Side-chain replacements in a nanobody against a Pelagibacterales DUF4440 protein

The surface covered by the binder comprised a stretch of helix, several strands and the adjoining loops, where methionines and a tyrosine lay among lysines and acidic residues. The target was a DUF4440 domain-containing protein from Candidatus Pelagibacterales, possibly a single domain of it, and the binder was a 117-residue nanobody. Nothing was measured at the bench; all structures and binding effects were computed.

Target sequence: MSILEKLNKAIMEKDGAAAGELVHDDYKMFSHLKGEYVHMGKAGMVEAVSKGMMSPAKYRILFENDEIGFDHAYVTYQDGNTEALMCCWKFKDGKIIEVETGATKIPK

Starting nanobody: QVQLQESGGGLVQAGGSLRLSCKASGILFSGYTVTWYRQAPGKERELVALITSRGIITTVDSVKGRFTISRDNVQNTVYLEMNNLKPEDTAVYYCNALSARLLENYWGQGTQVTVSS

This is the structural model for those sequences.
Amino acid sequence: MSILEKLNKAIMEKDGAAAGELVHDDYKMFSHLKGEYVHMGKAGMVEAVSKGMMSPAKYRILFENDEIGFDHAYVTYQDGNTEALMCCWKFKDGKIIEVETGATKIPK
Amino acid sequence: QVQLQESGGGLVQAGGSLRLSCKASGILFSGYTVTWYRQAPGKERELVALITSRGIITTVDSVKGRFTISRDNVQNTVYLEMNNLKPEDTAVYYCNALSARLLENYWGQGTQVTVSS
């Protein structure tokens, strides 16, 4: 299984520890909406997975190699909102070190 | 600027009660999953209870039946009602607001709870 396949599995299973093993300690997130890096980081990502805050559907990988990956899912959040979420992932030392997110809101 | 301010901690005898408050400015708690954590000296920070933006509550087994989390969206405040307190509940209690959709993770400074035997 690829690193992105493993990550999606961890999210589906609400396994924050498994997600944390895939993620570099220097992990940072760039928000397409805000146009800046956010302060969520690895710890916040692991907690969001553990708390089941993201429910992906129709997951697919658009491209992945040892340096970069792109995926897409329809993600429903605990606040009831659903987004069509495309992410660009960067890898270092076999771990996820960056993501940039882009999302389109799906009307309820 | 976003700030989470905990209050209501203090010294209480075993069997007693406290109500912790976490008041937010710069965000509306109704859009976040709000979690109370605690950290005792020499131990890792642990989740105690959470309430989602839609009002779904999770409470850990060690405090279930004794602690109750609630949210008042008008006051933009989350509470932790702590009853039948035990010495092992002694810790700094932290409020956390997390949104996976907004990619936001905020922490308060903590409030000390000390339970004497």

Residues were numbered sequentially along each chain, without an antibody numbering scheme. Each round modified the best design so far, initially the starting nanobody, and was compared with it.

The first round, E104P, replaced a CDR3 glutamate that formed a salt bridge with target Lys34. Predicted affinity fell sharply, and the variant could not be placed confidently on the target. Proline has no charge to offer the lysine and restricts the backbone, either of which may have unsettled the loop.

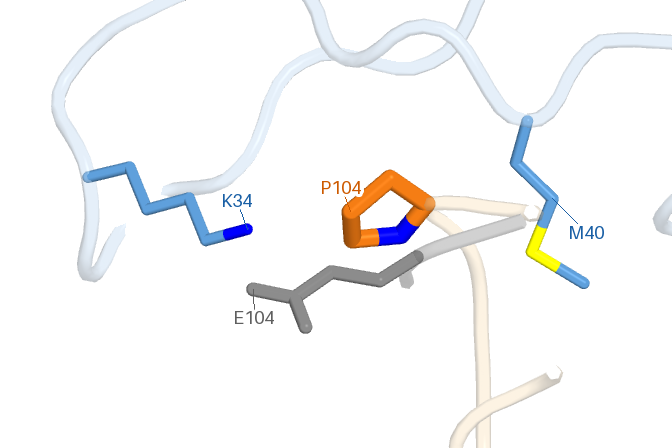
E104P laid onto the earlier pose near target Lys34 and Met40, with the old side chain gray, the new one orange and target residues blue. These views use one predicted model apiece and draw its polar contacts as dashes; only those that persist from model to model count as bonds in the text.

L103I/E104M altered the same glutamate together with its neighbor Leu103, which lay against target Met29, Ser31 and Met40. The result was a large fall in predicted affinity, again without a reliable binding arrangement. The two replacements could not be separated, although loss of the charge facing Lys34 was a plausible cause shared with E104P.

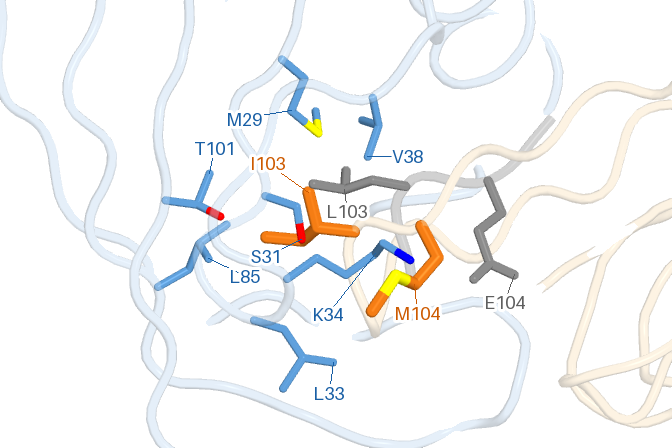
L103I/E104M near target Met29, Ser31, Lys34 and Val38.

In CDR3, R101Y exchanged an arginine that rested on target Tyr77, Asn81 and Glu83 and paired with Asp79. Predicted affinity dropped steeply. Tyrosine kept the three packing contacts but lacked the salt bridge, and binder Thr35 no longer packed against target Lys51. This acidic patch appeared to need a positive charge as well as bulk.

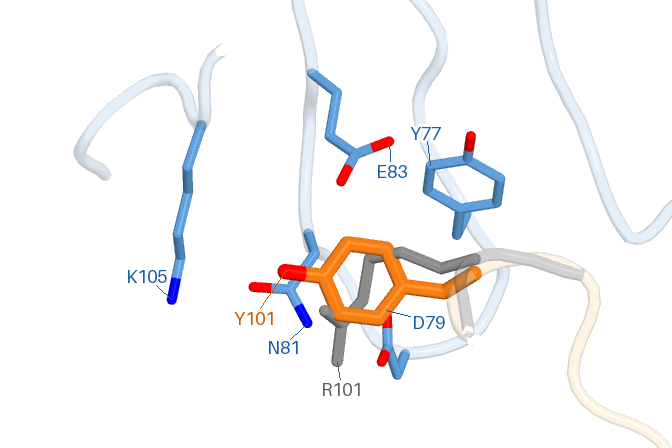
R101Y beside target Tyr77, Asp79, Asn81 and Glu83.

The next round, L98F, concerned a CDR3 leucine set among target Met40, Glu47, Ala48 and Met53. Here predicted affinity fell. Phenylalanine retained those partners and added Gly44, but binder Thr33, Thr35 and Asn105 lost their packing on target Met53, Lys51 and Met40, respectively. The rigid ring may have held the surrounding residues away from the surface.

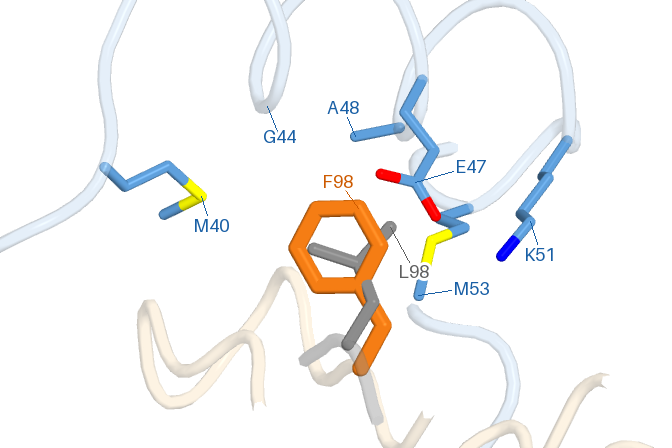
L98F among target Met40, Gly44, Glu47, Ala48 and Met53.

R54H moved to CDR2, where the arginine lay along the target loop of Gln78, Asp79 and Gly80. A large fall in predicted affinity followed. Histidine left Gln78 but still touched Asp79 and Gly80, and it hydrogen-bonded to the backbone of both. These contacts did not readily explain the size of the loss.

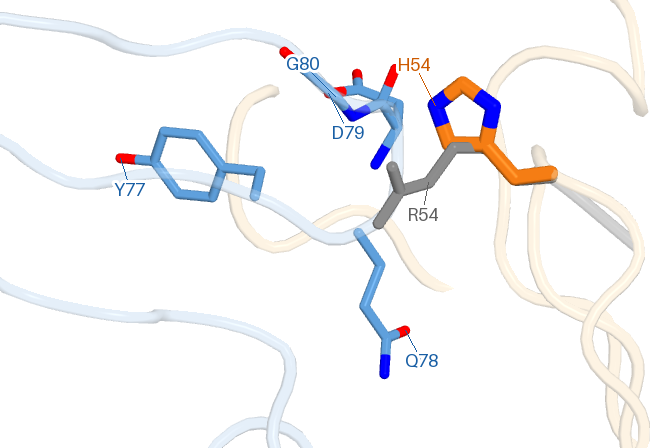
R54H at target Gln78, Asp79 and Gly80.

In CDR1, T35Y replaced a threonine that both touched and hydrogen-bonded to target Lys51. Predicted affinity fell far below that of the best design so far, and no dependable complex emerged. Tyrosine also bears a hydroxyl, but on a much longer side chain that probably could not fit beside the lysine.

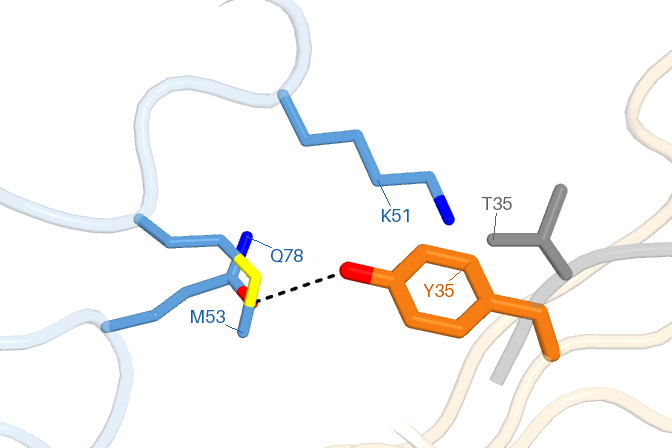
T35Y near target Lys51, Met53 and Gln78.

With L103Q, the binder leucine covering target Met29, Ser31 and Met40 became a polar residue of similar size. Predicted affinity declined. Glutamine kept both methionines but lost Ser31, and binder Thr33 parted from target Met53. Binder Asn105 gained a backbone hydrogen bond to target His39 and a contact with Gly44, while binder Tyr106 reached His39. These additions evidently did not compensate, perhaps because an amide is a poor partner for methionines.

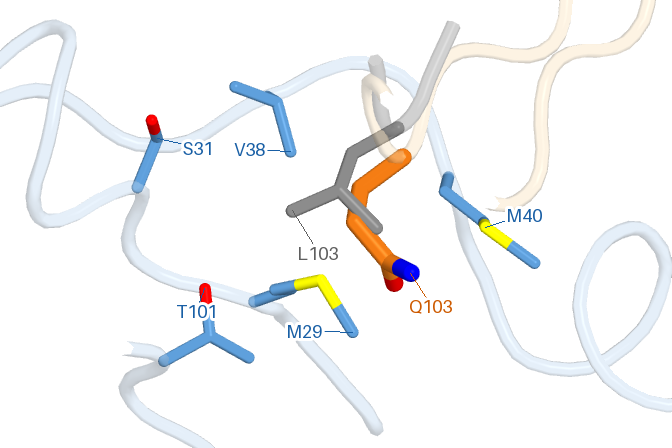
L103Q near target Met29, Ser31 and Met40.

R101S/E104L changed both charged residues of CDR3, the arginine paired with target Asp79 and the glutamate paired with target Lys34. The fall in predicted affinity was severe, and the binder's placement became uncertain. Neither new side chain could form a salt bridge, which was consistent with the earlier rounds at these positions, though the share of each was unknown.

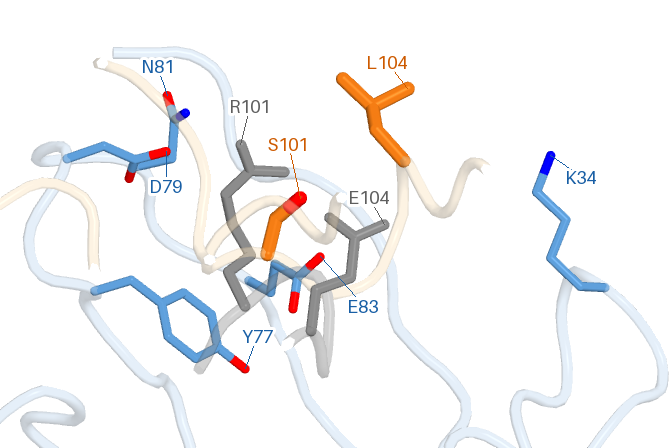
R101S/E104L with target Lys34, Tyr77, Asp79 and Glu83.

L102N/L103A addressed two adjacent CDR3 leucines, the first only grazing target Lys34 and the second covering Met29, Ser31 and Met40. Predicted affinity fell markedly. Asn102 found no lasting partner, and Ala103 touched only target Met29 and Val38. Binder Arg101 gained a salt bridge to target Glu83, while binder Thr35 lost its packing on Lys51. Reduced nonpolar coverage was a likely cause, but neither replacement was tested alone.

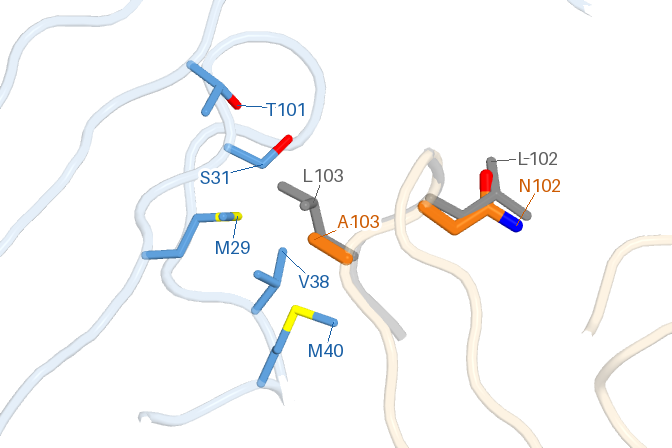
L102N/L103A near target Met29, Ser31, Val38 and Met40.

L98W returned to the binder leucine bordered by target Met40, Glu47, Ala48 and Met53. This brought a steep fall in predicted affinity and left no trustworthy model of the complex. Tryptophan did worse than the smaller phenylalanine, suggesting limited room for rings against the helix.

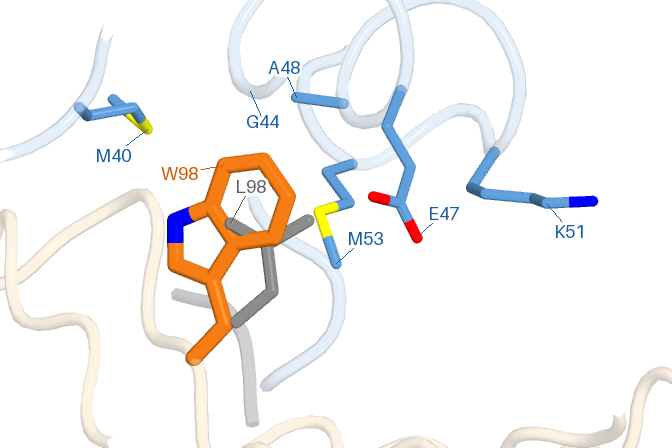
L98W among target Met40, Glu47, Ala48 and Met53.

In L98M, the same leucine, with the same four partners, was exchanged for methionine. Predicted affinity rose, and the variant became the best design so far. Met98 touched only target Ala48 and Met53. Binder Tyr37 lost its hydrogen bond to target Glu47, and binder Asn105 left Met40, but target Lys51 gained packing from framework Leu47 and a hydrogen bond from binder Asn96. The flexible, unbranched chain may have let the nanobody settle more closely around that lysine.

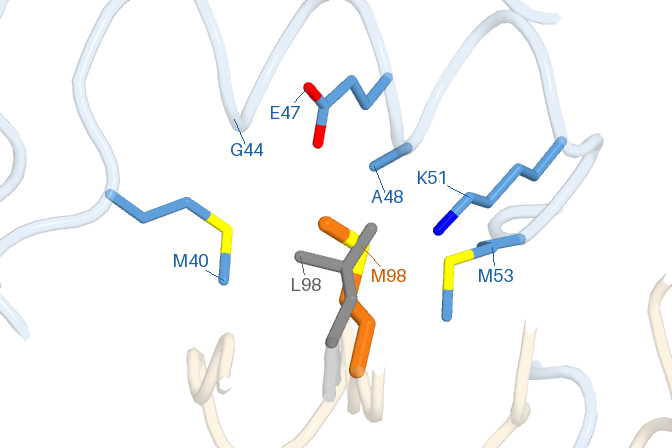
L98M beside target Ala48, Lys51 and Met53.

On the Met98 background, R101W replaced the arginine that contacted target Tyr77, Asn81 and Glu83 and bridged to Asp79. Predicted affinity fell heavily, and the binding geometry could not be established. As with tyrosine, an aromatic ring seemed unable to stand in for the positive charge.

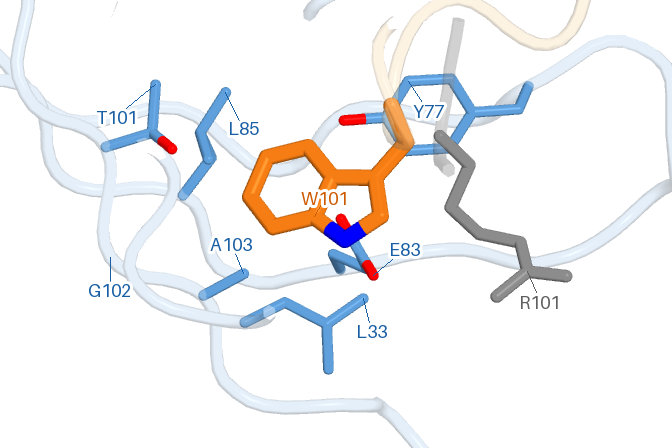
R101W laid onto the earlier pose near target Tyr77 and Glu83.

A100M lengthened a CDR3 alanine that touched target Met53, Met54 and Tyr77. A rise in predicted affinity made this the best design so far, carrying Met98 and Met100. The new methionine kept all three partners and reached target Met40 and Ala48 as well. Binder Arg101 added packing on target Asp79, although binder Thr33 lost Met53. The longer chain probably filled nonpolar space that alanine had left empty.

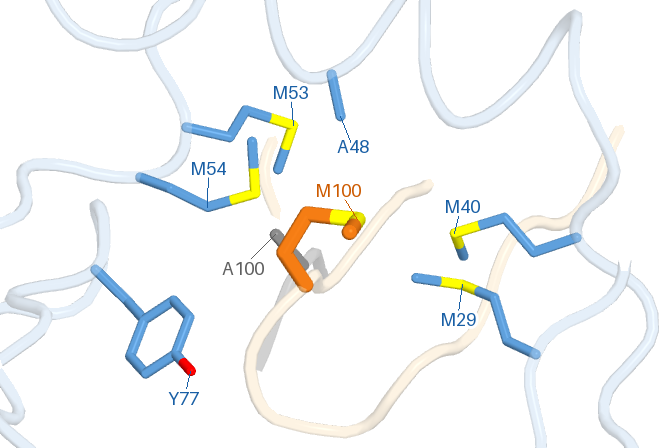
A100M among target Met40, Ala48, Met53, Met54 and Tyr77.

S53P/R54L altered CDR2, where the serine at this stage touched target Asp79 and the arginine touched Gln78 and Asp79. Predicted affinity rose, and both replacements joined the two methionines in the best design so far. Pro53 lay against Gln78 and Asp79, Leu54 against Asp79 alone, and binder Met98 lost a contact with target Lys51. The modest contact changes offered no clear explanation, and the round did not show which replacement mattered. It did indicate that position 54 could do without a positive charge.

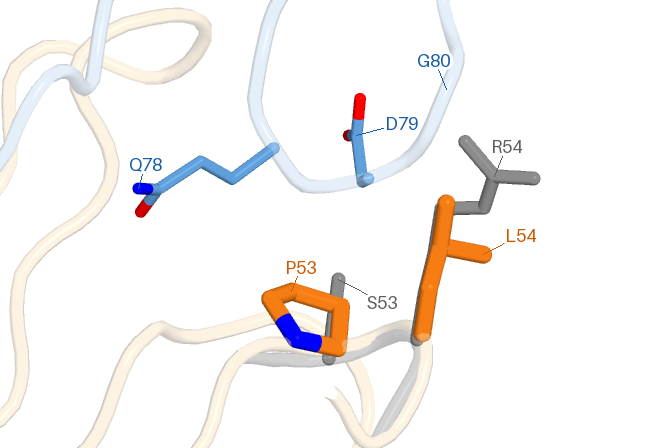
S53P/R54L at target Gln78, Asp79 and Gly80.

At the base of CDR3, N96W replaced the asparagine that hydrogen-bonded to target Lys51. There was a large fall in predicted affinity. Tryptophan lay against target Glu47 instead, and binder Tyr37 regained its hydrogen bond to that glutamate, but Lys51 lost both the asparagine's bond and the packing of binder Leu47. The bulky ring had probably disrupted the group of residues holding the lysine.

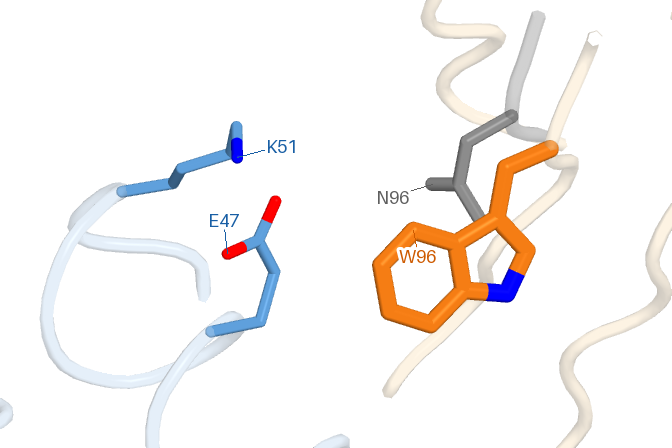
N96W near target Glu47 and Lys51.

P53A replaced the CDR2 proline that rested on target Gln78 and Asp79. Predicted affinity was essentially unchanged, and proline was retained. Alanine touched only Asp79, so neither the ring nor its contact with Gln78 appeared essential. This hinted at a role for Leu54 in the earlier gain, although R54L was never tested alone.

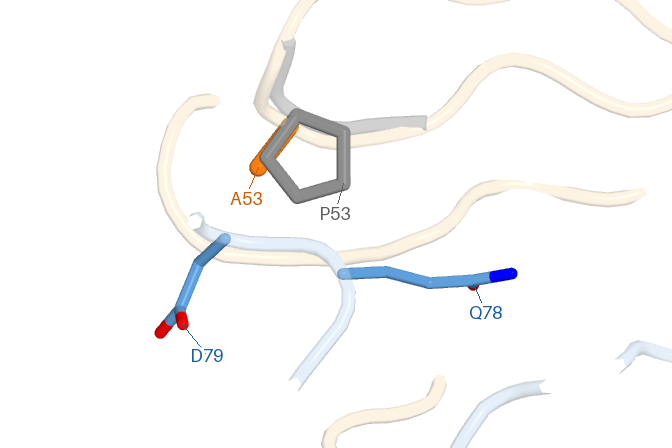
P53A beside target Gln78 and Asp79.

The best design overall carried S53P/R54L/L98M/A100M. Its predicted affinity was far above that of the starting nanobody, and its interface was modelled with confidence.

Final nanobody: QVQLQESGGGLVQAGGSLRLSCKASGILFSGYTVTWYRQAPGKERELVALITPLGIITTVDSVKGRFTISRDNVQNTVYLEMNNLKPEDTAVYYCNAMSMRLLENYWGQGTQVTVSS

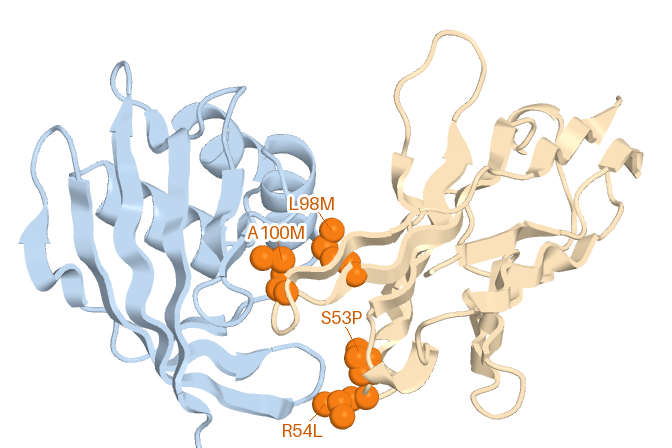
The whole final complex, with the target pale blue, the binder pale orange and the side chains that differ from the start as orange spheres.

Taken together, the predictions favored a flexible nonpolar center flanked by charge pairs. Methionines at binder positions 98 and 100 suited the target surface formed by Met40, Ala48, Met53, Met54 and Tyr77, and leucine was the preferred residue at 103, over target Met29, Ser31 and Val38. On the flanks, the models favored binder Arg101 opposite target Asp79 and binder Glu104 opposite target Lys34, although the glutamate was replaced alone only by proline. Target Lys51 was best served by small hydrogen-bonding side chains at binder positions 35 and 96, supported by binder Tyr37, Leu47 and Leu50. In CDR2, proline or alanine at 53 with leucine at 54 suited the target loop around Asp79. The predictions disfavored aromatic rings at binder positions 35, 96, 98 and 101, histidine at 54, glutamine at 103, trimming both leucines at 102 and 103, and every tested variant that gave up either charge pair.